Engineer: The target is a carrier domain-containing protein from Amycolatopsis, possibly just one domain of it, and the binder is a nanobody.

Target sequence: MSHGEHAPADRQDLDGLVIGIWRDVLSGPVGPDDDFFALGGDSIKAGQIVARLRKQARTGLSLAEFLAEVSTPRELAALVRARAV

Starting nanobody: QVQLVETGGGLVQPGGSLKLSCAASGSITDFFLMGWYRQAPGKQRELVATMLGDGPLISEDSVKGRFTISRDNAKNTVYLQMNSLKPEDTAVYYCNARGKYRSEGNYWGQGTQVTVSS

A model of the two together, with the target as the first chain:
Amino acid sequence: MSHGEHAPADRQDLDGLVIGIWRDVLSGPVGPDDDFFALGGDSIKAGQIVARLRKQARTGLSLAEFLAEVSTPRELAALVRARAV
Amino acid sequence: QVQLVETGGGLVQPGGSLKLSCAASGSITDFFLMGWYRQAPGKQRELVATMLGDGPLISEDSVKGRFTISRDNAKNTVYLQMNSLKPEDTAVYYCNARGKYRSEGNYWGQGTQVTVSS
Repeated sequence: MSHGEHAPADRQDLDGLVIGIWRDVLSGPVGPDDDFFALGGDSIKAGQIVARLRKQARTGLSLAEFLAEVSTPRELAALVRARAV
Repeated sequence: QVQLVETGGGLVQPGGSLKLSCAASGSITDFFLMGWYRQAPGKQRELVATMLGDGPLISEDSVKGRFTISRDNAKNTVYLQMNSLKPEDTAVYYCNARGKYRSEGNYWGQGTQVTVSS
């Protein structure tokens, strides 16, 4: 209550959450504009990212949407925001 | 430079079938991901199905069992077989193709109208 302006903005927390998930799944350093497939991503790792993100961010993101529309953590965060109800 | 040309749209009765084609031409011939989106009047564009070049076929649940995506890599063409069509499938269908890496681009066709009506 008294820290409303210090409450994490969903966008800021989401970007960090996404990068953290990518870092864990890809087992390496990940920046916000790094390309998923250039980092060694594949369809199995994409499924792992989607599953974690659905759980931790409570999003309806599908594996198909991830593969079709996402190249970077920043793009993933933007897609999740666009789909928020 | 890359061009995507969609064909196969049209008017069809409920329960009918259509097969959409999307042929890619230009300087890139081995797209990593090809697929289909649709946009109905007053709605946002939504993914219908996509096909990963080195992975499985992937379809959205709303069309699973009715629509089948396939790909002819020799022709650089992706197909969408649409069966058991419903009025709710009425939309402009867009082909999309992209390279594996962000730097390889993301390309869209102009769309083909599919109308399911009595």

How does the starting design sit?

Analyst: All structures and outcomes here are computed, with no experimental confirmation. Numbering runs sequentially along each chain, without an antibody scheme.

The nanobody's framework Leu47 and CDR2 residues Thr50, Leu52 and Ile58 cover a helical stretch of the target, Leu63 to Ala68, which Leu33 in CDR1 also touches. Framework Tyr37 and Glu60 hydrogen-bond to target Glu69 and Ser62, respectively. Phe32 in CDR1 joins Lys100 and Tyr101 in CDR3 around target Phe37, while Arg102 forms a salt bridge with target Glu75. Every replacement is in the nanobody, and each mutant is compared with the template, the best design so far.

Engineer: What does Thr50Ile/Gly55Ile do?

Analyst: It is predicted to boost binding greatly, and becomes the template. In CDR2, Ile50 offers target Ala64 a greasier partner than threonine, while Ile55 only grazes target Ser43. Nearby, the nanobody's Leu57 takes over target Leu63 from Ile58, and Ser59 takes over the bond to target Ser62 from Glu60. Either replacement could be responsible.

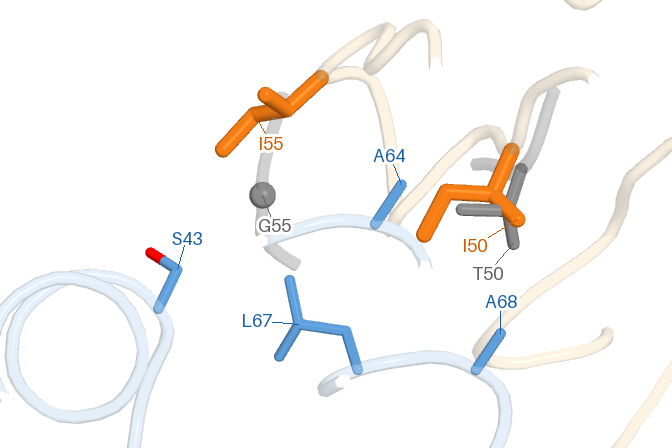
Thr50Ile/Gly55Ile near target Ser43, Ala64, Leu67 and Ala68, with old side chains gray, new ones orange and target residues blue. These views use one predicted model apiece and draw its polar contacts as dashes; a bond that most other predictions lack is treated as absent in the text.

Engineer: And Phe32Met/Leu52Lys/Arg98Tyr/Arg102Tyr?

Analyst: A large predicted loss, with no reliable pose. The template's CDR3 arginines bond to the target backbone at Ala68 and Glu69, and Arg102 pairs with target Glu75. Removing both while putting a charge beside target Leu67 plausibly costs too much, though the causes can't be separated.

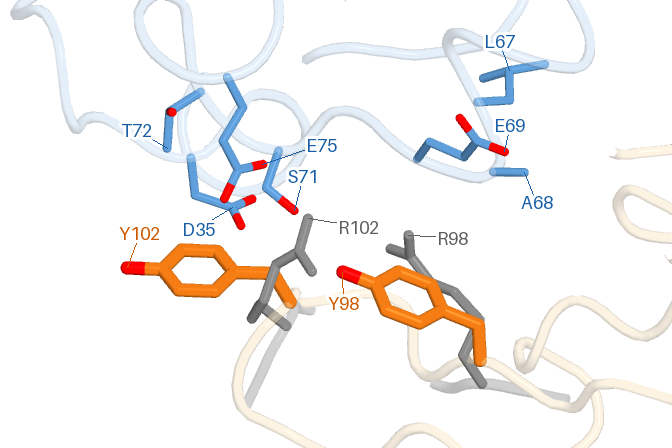
Arg102Tyr and Arg98Tyr overlaid on the template's pose, near target Ala68, Glu69 and Glu75.

Engineer: What about Phe32Gln/Ile50Arg/Arg98Leu/Lys100Ile?

Analyst: That is computed to be highly unfavorable, and its placement is uncertain. Both Phe32 and Lys100 rest on target Phe37 in the template, and leucine cannot make Arg98's side-chain hydrogen bond. A long, charged arginine may also fit poorly against target Ala64.

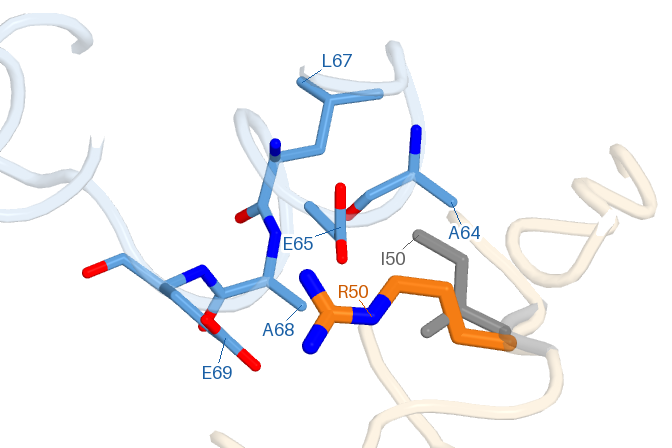
Ile50Arg overlaid on the template's pose, near target Ala64, Glu65 and Ala68.

Engineer: How does Phe32Tyr/Leu52Ile/Ser59Gly/Arg102His fare?

Analyst: It is predicted to diminish binding. Tyr32 and Ile52 preserve the contacts with target Phe37 and Leu67. However, Gly59 gives up the hydrogen bond to target Ser62, and His102 makes only a hydrogen bond to target Glu75 in place of the salt bridge. Those polar changes may outweigh its new backbone bond to target Asp35.

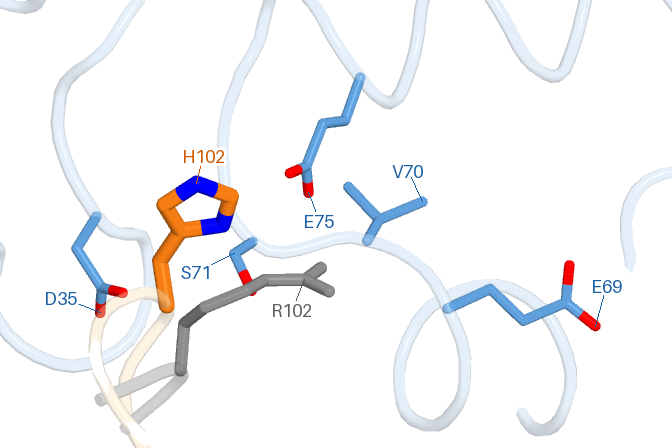
Arg102His near target Asp35, Ser71 and Glu75.

Engineer: What happens with Phe32Arg/Leu33Ala?

Analyst: The pair is predicted to be severely damaging. Arg32 stays on target Phe37 and adds bonds to the target backbone at Leu67 and Val70, but Ala33 largely gives up leucine's contact with target Ala68. In CDR2, Leu57 loses target Leu63 and Ser59 loses target Ser62, so gains on one side may come at the other's expense.

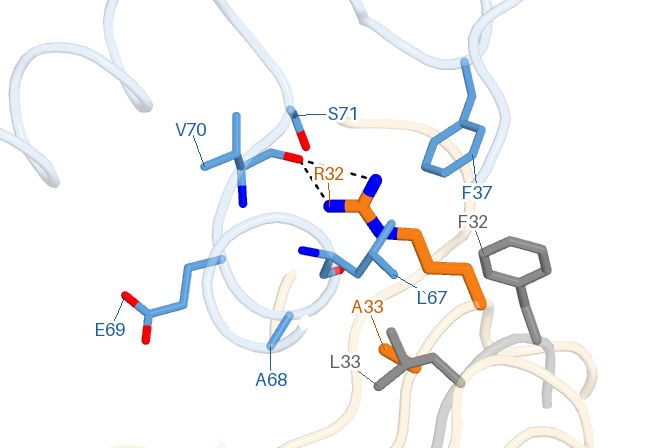
Phe32Arg/Leu33Ala near target Phe37, Leu67, Ala68 and Val70.

Engineer: And Ser59Leu alone?

Analyst: A predicted loss. Leucine trades the hydrogen bond to target Ser62 for contact with target Ala64 and Glu65, and the neighboring Leu57 comes off target Leu63. Its branched bulk may unsettle this edge of the interface.

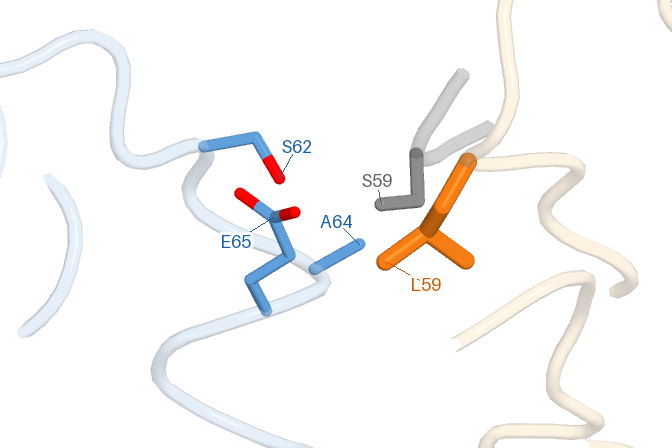
Ser59Leu near target Ser62, Ala64 and Glu65.

Engineer: What does Phe32Arg/Met34Val give?

Analyst: It is computed to be unfavorable. Arg32 lies against target Phe37 and bonds to the backbone of target Leu67, while CDR1 position 34 has no lasting target contact before or after. The contacts don't explain the drop.

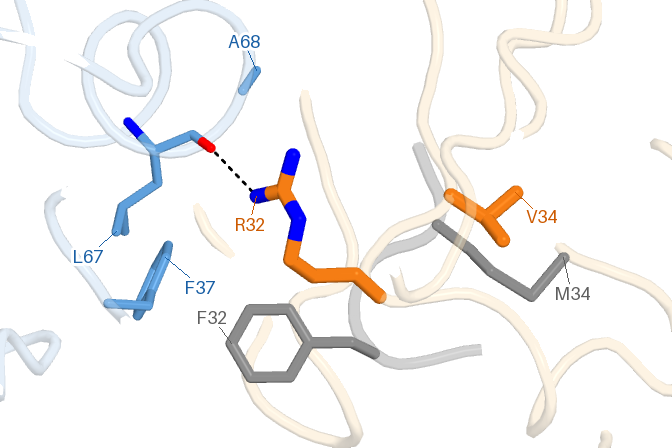
Phe32Arg/Met34Val near target Phe37, Leu67 and Ala68.

Engineer: How about Phe32Val/Leu57Met/Ser59Leu/Arg98Tyr?

Analyst: This is predicted to diminish binding sharply, leaving no dependable pose. It includes Ser59Leu, already unfavorable alone, and alters the residues that meet target Phe37, Leu63 and Ala68. Valine may be too short to cover the Phe37 ring, but that is not isolated.

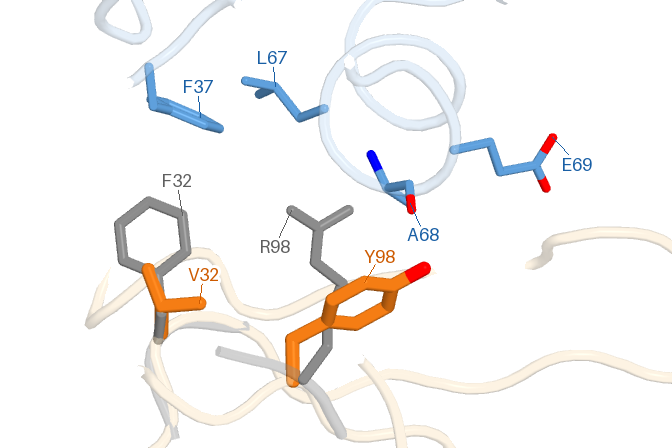
Arg98Tyr and Phe32Val overlaid on the template's pose, near target Phe37, Leu67 and Ala68.

Engineer: And Phe32Ile/Ile50Phe?

Analyst: A large predicted loss, without a convincing pose. Both positions stay hydrophobic, so shape probably matters: position 32 loses its flat ring against target Phe37, while position 50 gains one that may crowd target Ala64.

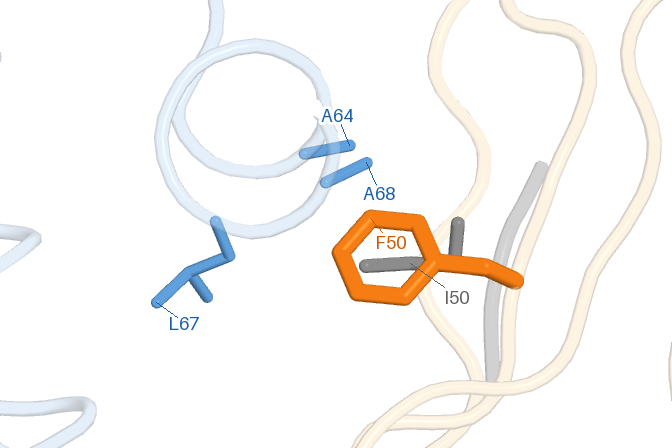
Ile50Phe near target Ala64, Leu67 and Ala68.

Engineer: What comes of Leu33Thr/Arg98Lys?

Analyst: It is predicted to be tolerated, with no real change, so the template stays. Thr33 meets target Leu67 instead of Ala68, and Lys98 rests on target Ala68 where arginine bonded to its backbone. Phe32 gains target Leu67 as Leu52 loses it, and such exchanges seem to balance.

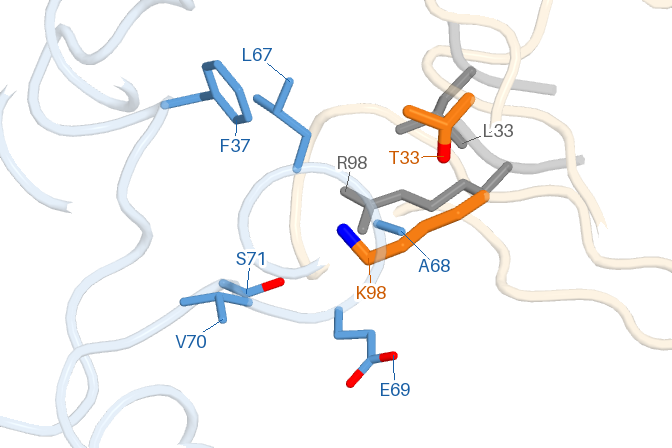
Arg98Lys and Leu33Thr near target Leu67, Ala68 and Glu69.

Engineer: What about Asp30Ser/Phe32Arg/Leu33Ala/Leu52Ala?

Analyst: This is predicted to be advantageous, and becomes the template. Arg32 lies on target Phe37 and bonds to target Ser71 and the backbone of Leu67 and Val70. Both new alanines make only light contact, and Ser30 has no steady partner. Ile50 gains target Ala68 and Arg98 gains target Glu69, although Arg102 loses its salt bridge.

Phe32Arg/Leu33Ala alone was a large predicted loss, so Asp30Ser, Leu52Ala or both reverse it. Perhaps a smaller residue 52 lets the arginine settle without displacing CDR2, whose contacts with target Ser62 and Leu63 now survive.

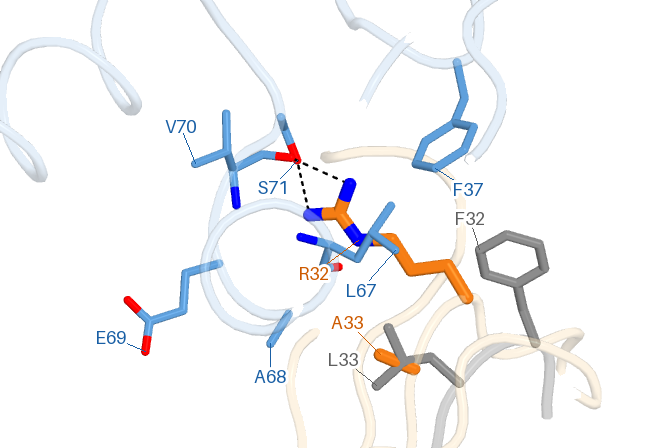
Phe32Arg and Leu33Ala near target Phe37, Leu67, Val70 and Ser71.

Engineer: What does Met34Val do on this template?

Analyst: It gives a predicted gain and is carried forward. Neither residue steadily touches the target, yet Arg102 recovers its salt bridge with target Glu75. This position usually points into the nanobody's core, so valine may act indirectly on the loops. Its earlier pairing with Phe32Arg was unfavorable, so its value may depend on context.

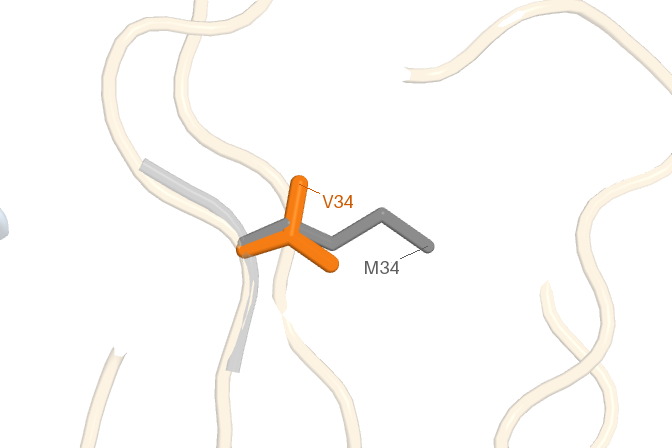
Met34Val, with no target residue close enough to be drawn.

Engineer: And Arg32Lys/Ser59Ala?

Analyst: That is computed to be unfavorable. Lysine keeps target Phe37 and both backbone bonds but misses target Ser71, perhaps because one amino group cannot span as many partners as arginine's forked tip. Ala59 cannot bond to target Ser62, and Arg102's salt bridge goes too. Either replacement may contribute.

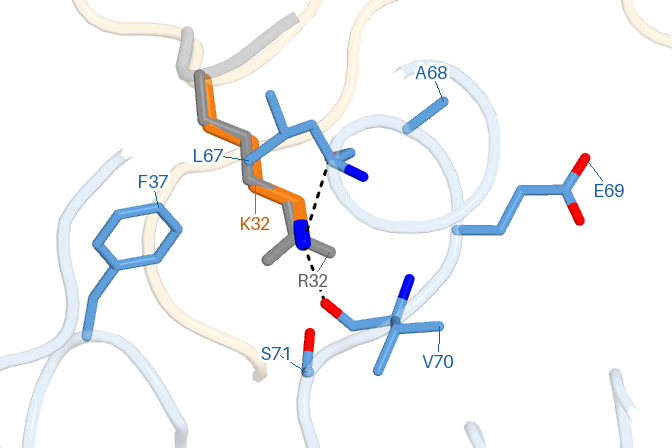
Arg32Lys near target Phe37, Leu67, Val70 and Ser71.

Engineer: What about Arg32Ser?

Analyst: It is predicted to be severely damaging. Serine holds none of arginine's contacts with target Phe37, Leu67, Val70 or Ser71, presumably because it is too short. As a lone replacement, it shows how much this template relies on position 32.

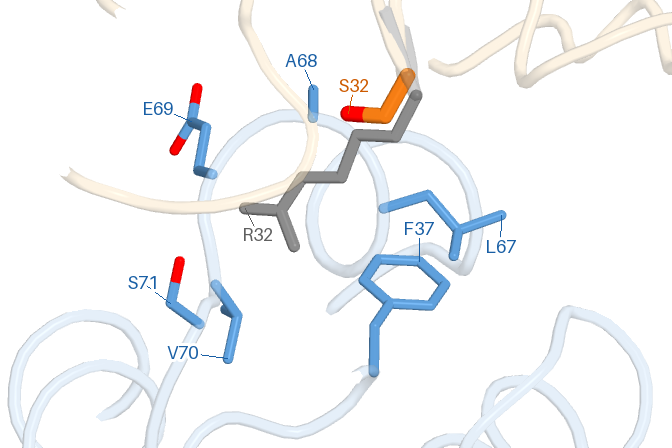
Arg32Ser near target Phe37, Leu67, Val70 and Ser71.

Engineer: How does Arg32Leu/Ala33Gly do?

Analyst: A predicted loss. Leucine still covers target Phe37 but cannot make arginine's hydrogen bonds, and glycine gives up alanine's light touch on target Leu67 and Ala68. Arg98 also shifts its backbone bond from target Glu69 to Leu67, apparently without compensating.

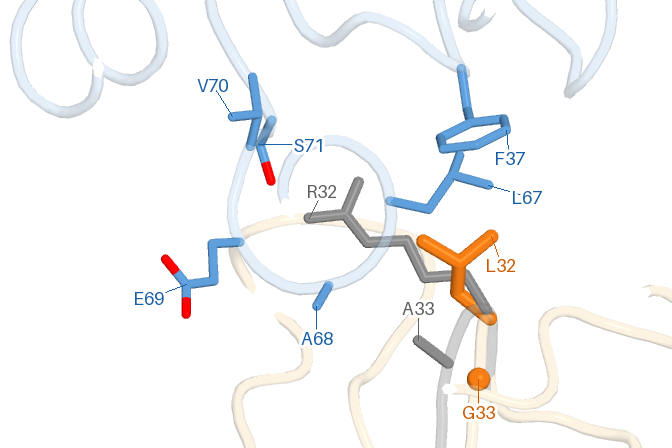
Arg32Leu/Ala33Gly near target Phe37, Leu67 and Ala68.

Engineer: And Ile50Phe/Ala52Tyr/Lys100Val/Tyr101Leu?

Analyst: It is predicted to diminish binding greatly. The new CDR2 rings both meet target Leu67, and Val100 and Leu101 stay on target Phe37. But Leu47 loses target Ala64, Leu57 loses target Leu63, and Arg32 loses target Ser71. The added bulk may prop the surfaces apart, though the CDR3 replacements could also matter.

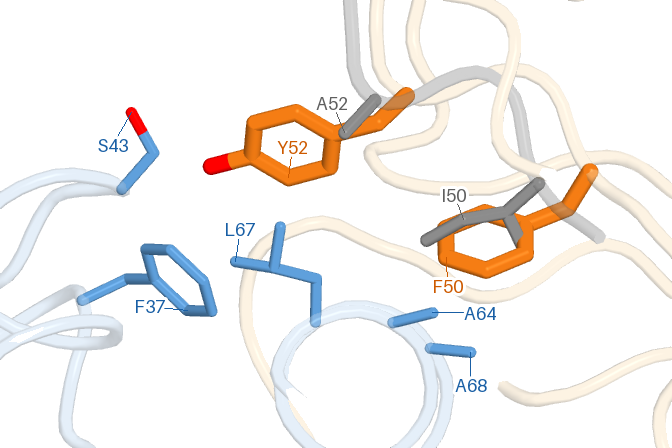
Ile50Phe and Ala52Tyr near target Ala64, Leu67 and Ala68.

Engineer: What does Ser59Met give?

Analyst: It is predicted to be tolerated, about level with the template, and is not kept. Methionine replaces the hydrogen bond to target Ser62 with contact against Ser62 and Glu65, while Arg102's salt bridge lapses. Neither bond seems essential here. A flexible chain may fit better than leucine did, although the templates differ.

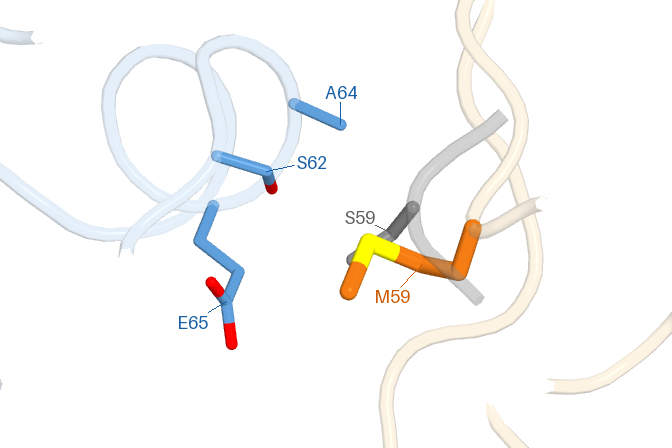
Ser59Met near target Ser62, Ala64 and Glu65.

Engineer: How about Arg32Leu/Ala33Thr/Ile50Thr/Arg98Lys?

Analyst: It is computed to be neutral, so the template stands. Leu32 trades hydrogen bonds for nonpolar contact with target Phe37 and Leu67. Lys98 keeps the bond to target Ser71 but loses arginine's backbone bonds and its salt bridge with target Glu75. Thr50 retains target Ala64 but drops Ala68, while Thr33 sits more firmly on target Leu67 and Ala68, possibly compensating.

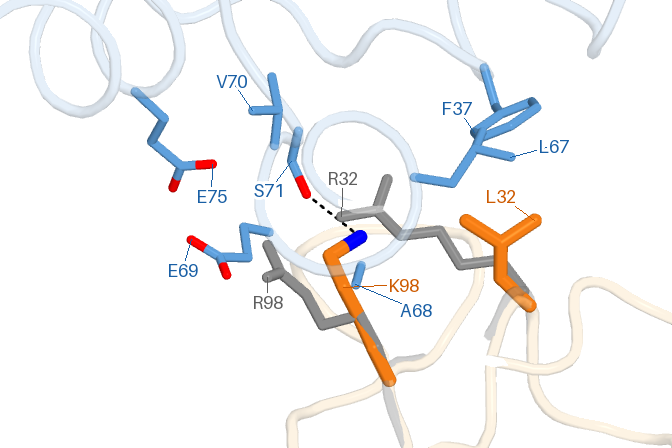
Arg98Lys and Arg32Leu near target Phe37, Leu67, Ser71 and Glu75.

Engineer: And just Arg32Leu/Arg98Lys?

Analyst: That is predicted to be damaging. Leu32 and Lys98 make the same contacts as in the previous mutant, with the same arginine bonds missing. So Ala33Thr, Ile50Thr or both offset the cost there. Thr33's fuller contact with the target helix is a plausible reason.

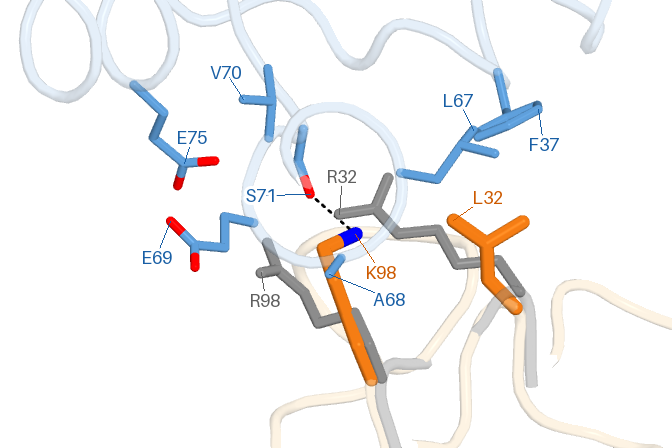
Arg98Lys and Arg32Leu near target Phe37, Glu69, Ser71 and Glu75.

Engineer: Which design comes out best overall?

Analyst: The template carrying Asp30Ser/Phe32Arg/Leu33Ala/Met34Val/Thr50Ile/Leu52Ala/Gly55Ile. It is a large predicted gain over the start, with moderate confidence in the modelled interface.

Final sequence: QVQLVETGGGLVQPGGSLKLSCAASGSITSFRAVGWYRQAPGKQRELVAIMAGDIPLISEDSVKGRFTISRDNAKNTVYLQMNSLKPEDTAVYYCNARGKYRSEGNYWGQGTQVTVSS

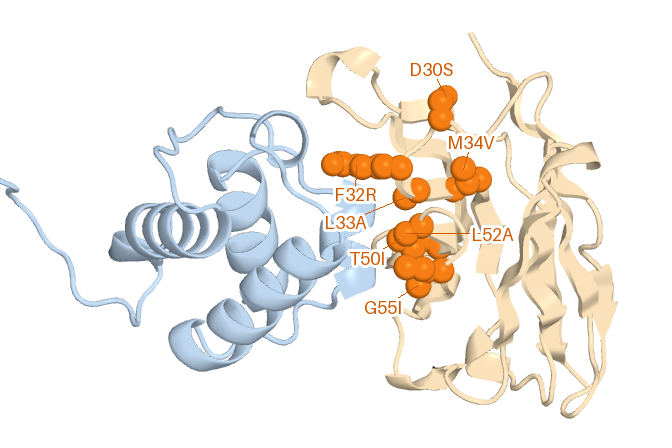
The whole final complex, with the target pale blue, the nanobody pale orange and side chains that differ from the start as orange spheres.

Engineer: So what does this target want from a binder?

Analyst: The predictions favor moderately sized hydrophobic side chains over the target helix around Leu63, Ala64 and Ala68, supplied by the nanobody's Leu47, Ile50 and Leu57. Target Phe37 is covered by Arg32, Lys100 and Tyr101. Position 32 needs reach, and arginine adds bonds to target Ser71 and the exposed backbone, but it is favored only in company, here with Ser30, Ala33 and Ala52. In that setting, valine is preferred at position 34.

On the polar side, the predictions favor keeping Arg98 and Arg102 facing the target's Glu69 to Glu75 stretch, where they supply hydrogen bonds and positive charge. Framework Tyr37 bonds to target Glu69, though it is never varied. Serine suits position 59 beside target Ser62, with methionine tolerated.

They argue against serine at 32, leucine at 59, and replacing both Arg32 and Arg98 without compensation. Bulky or charged residues at 50 and 52 also look risky, although that evidence comes only from combined replacements.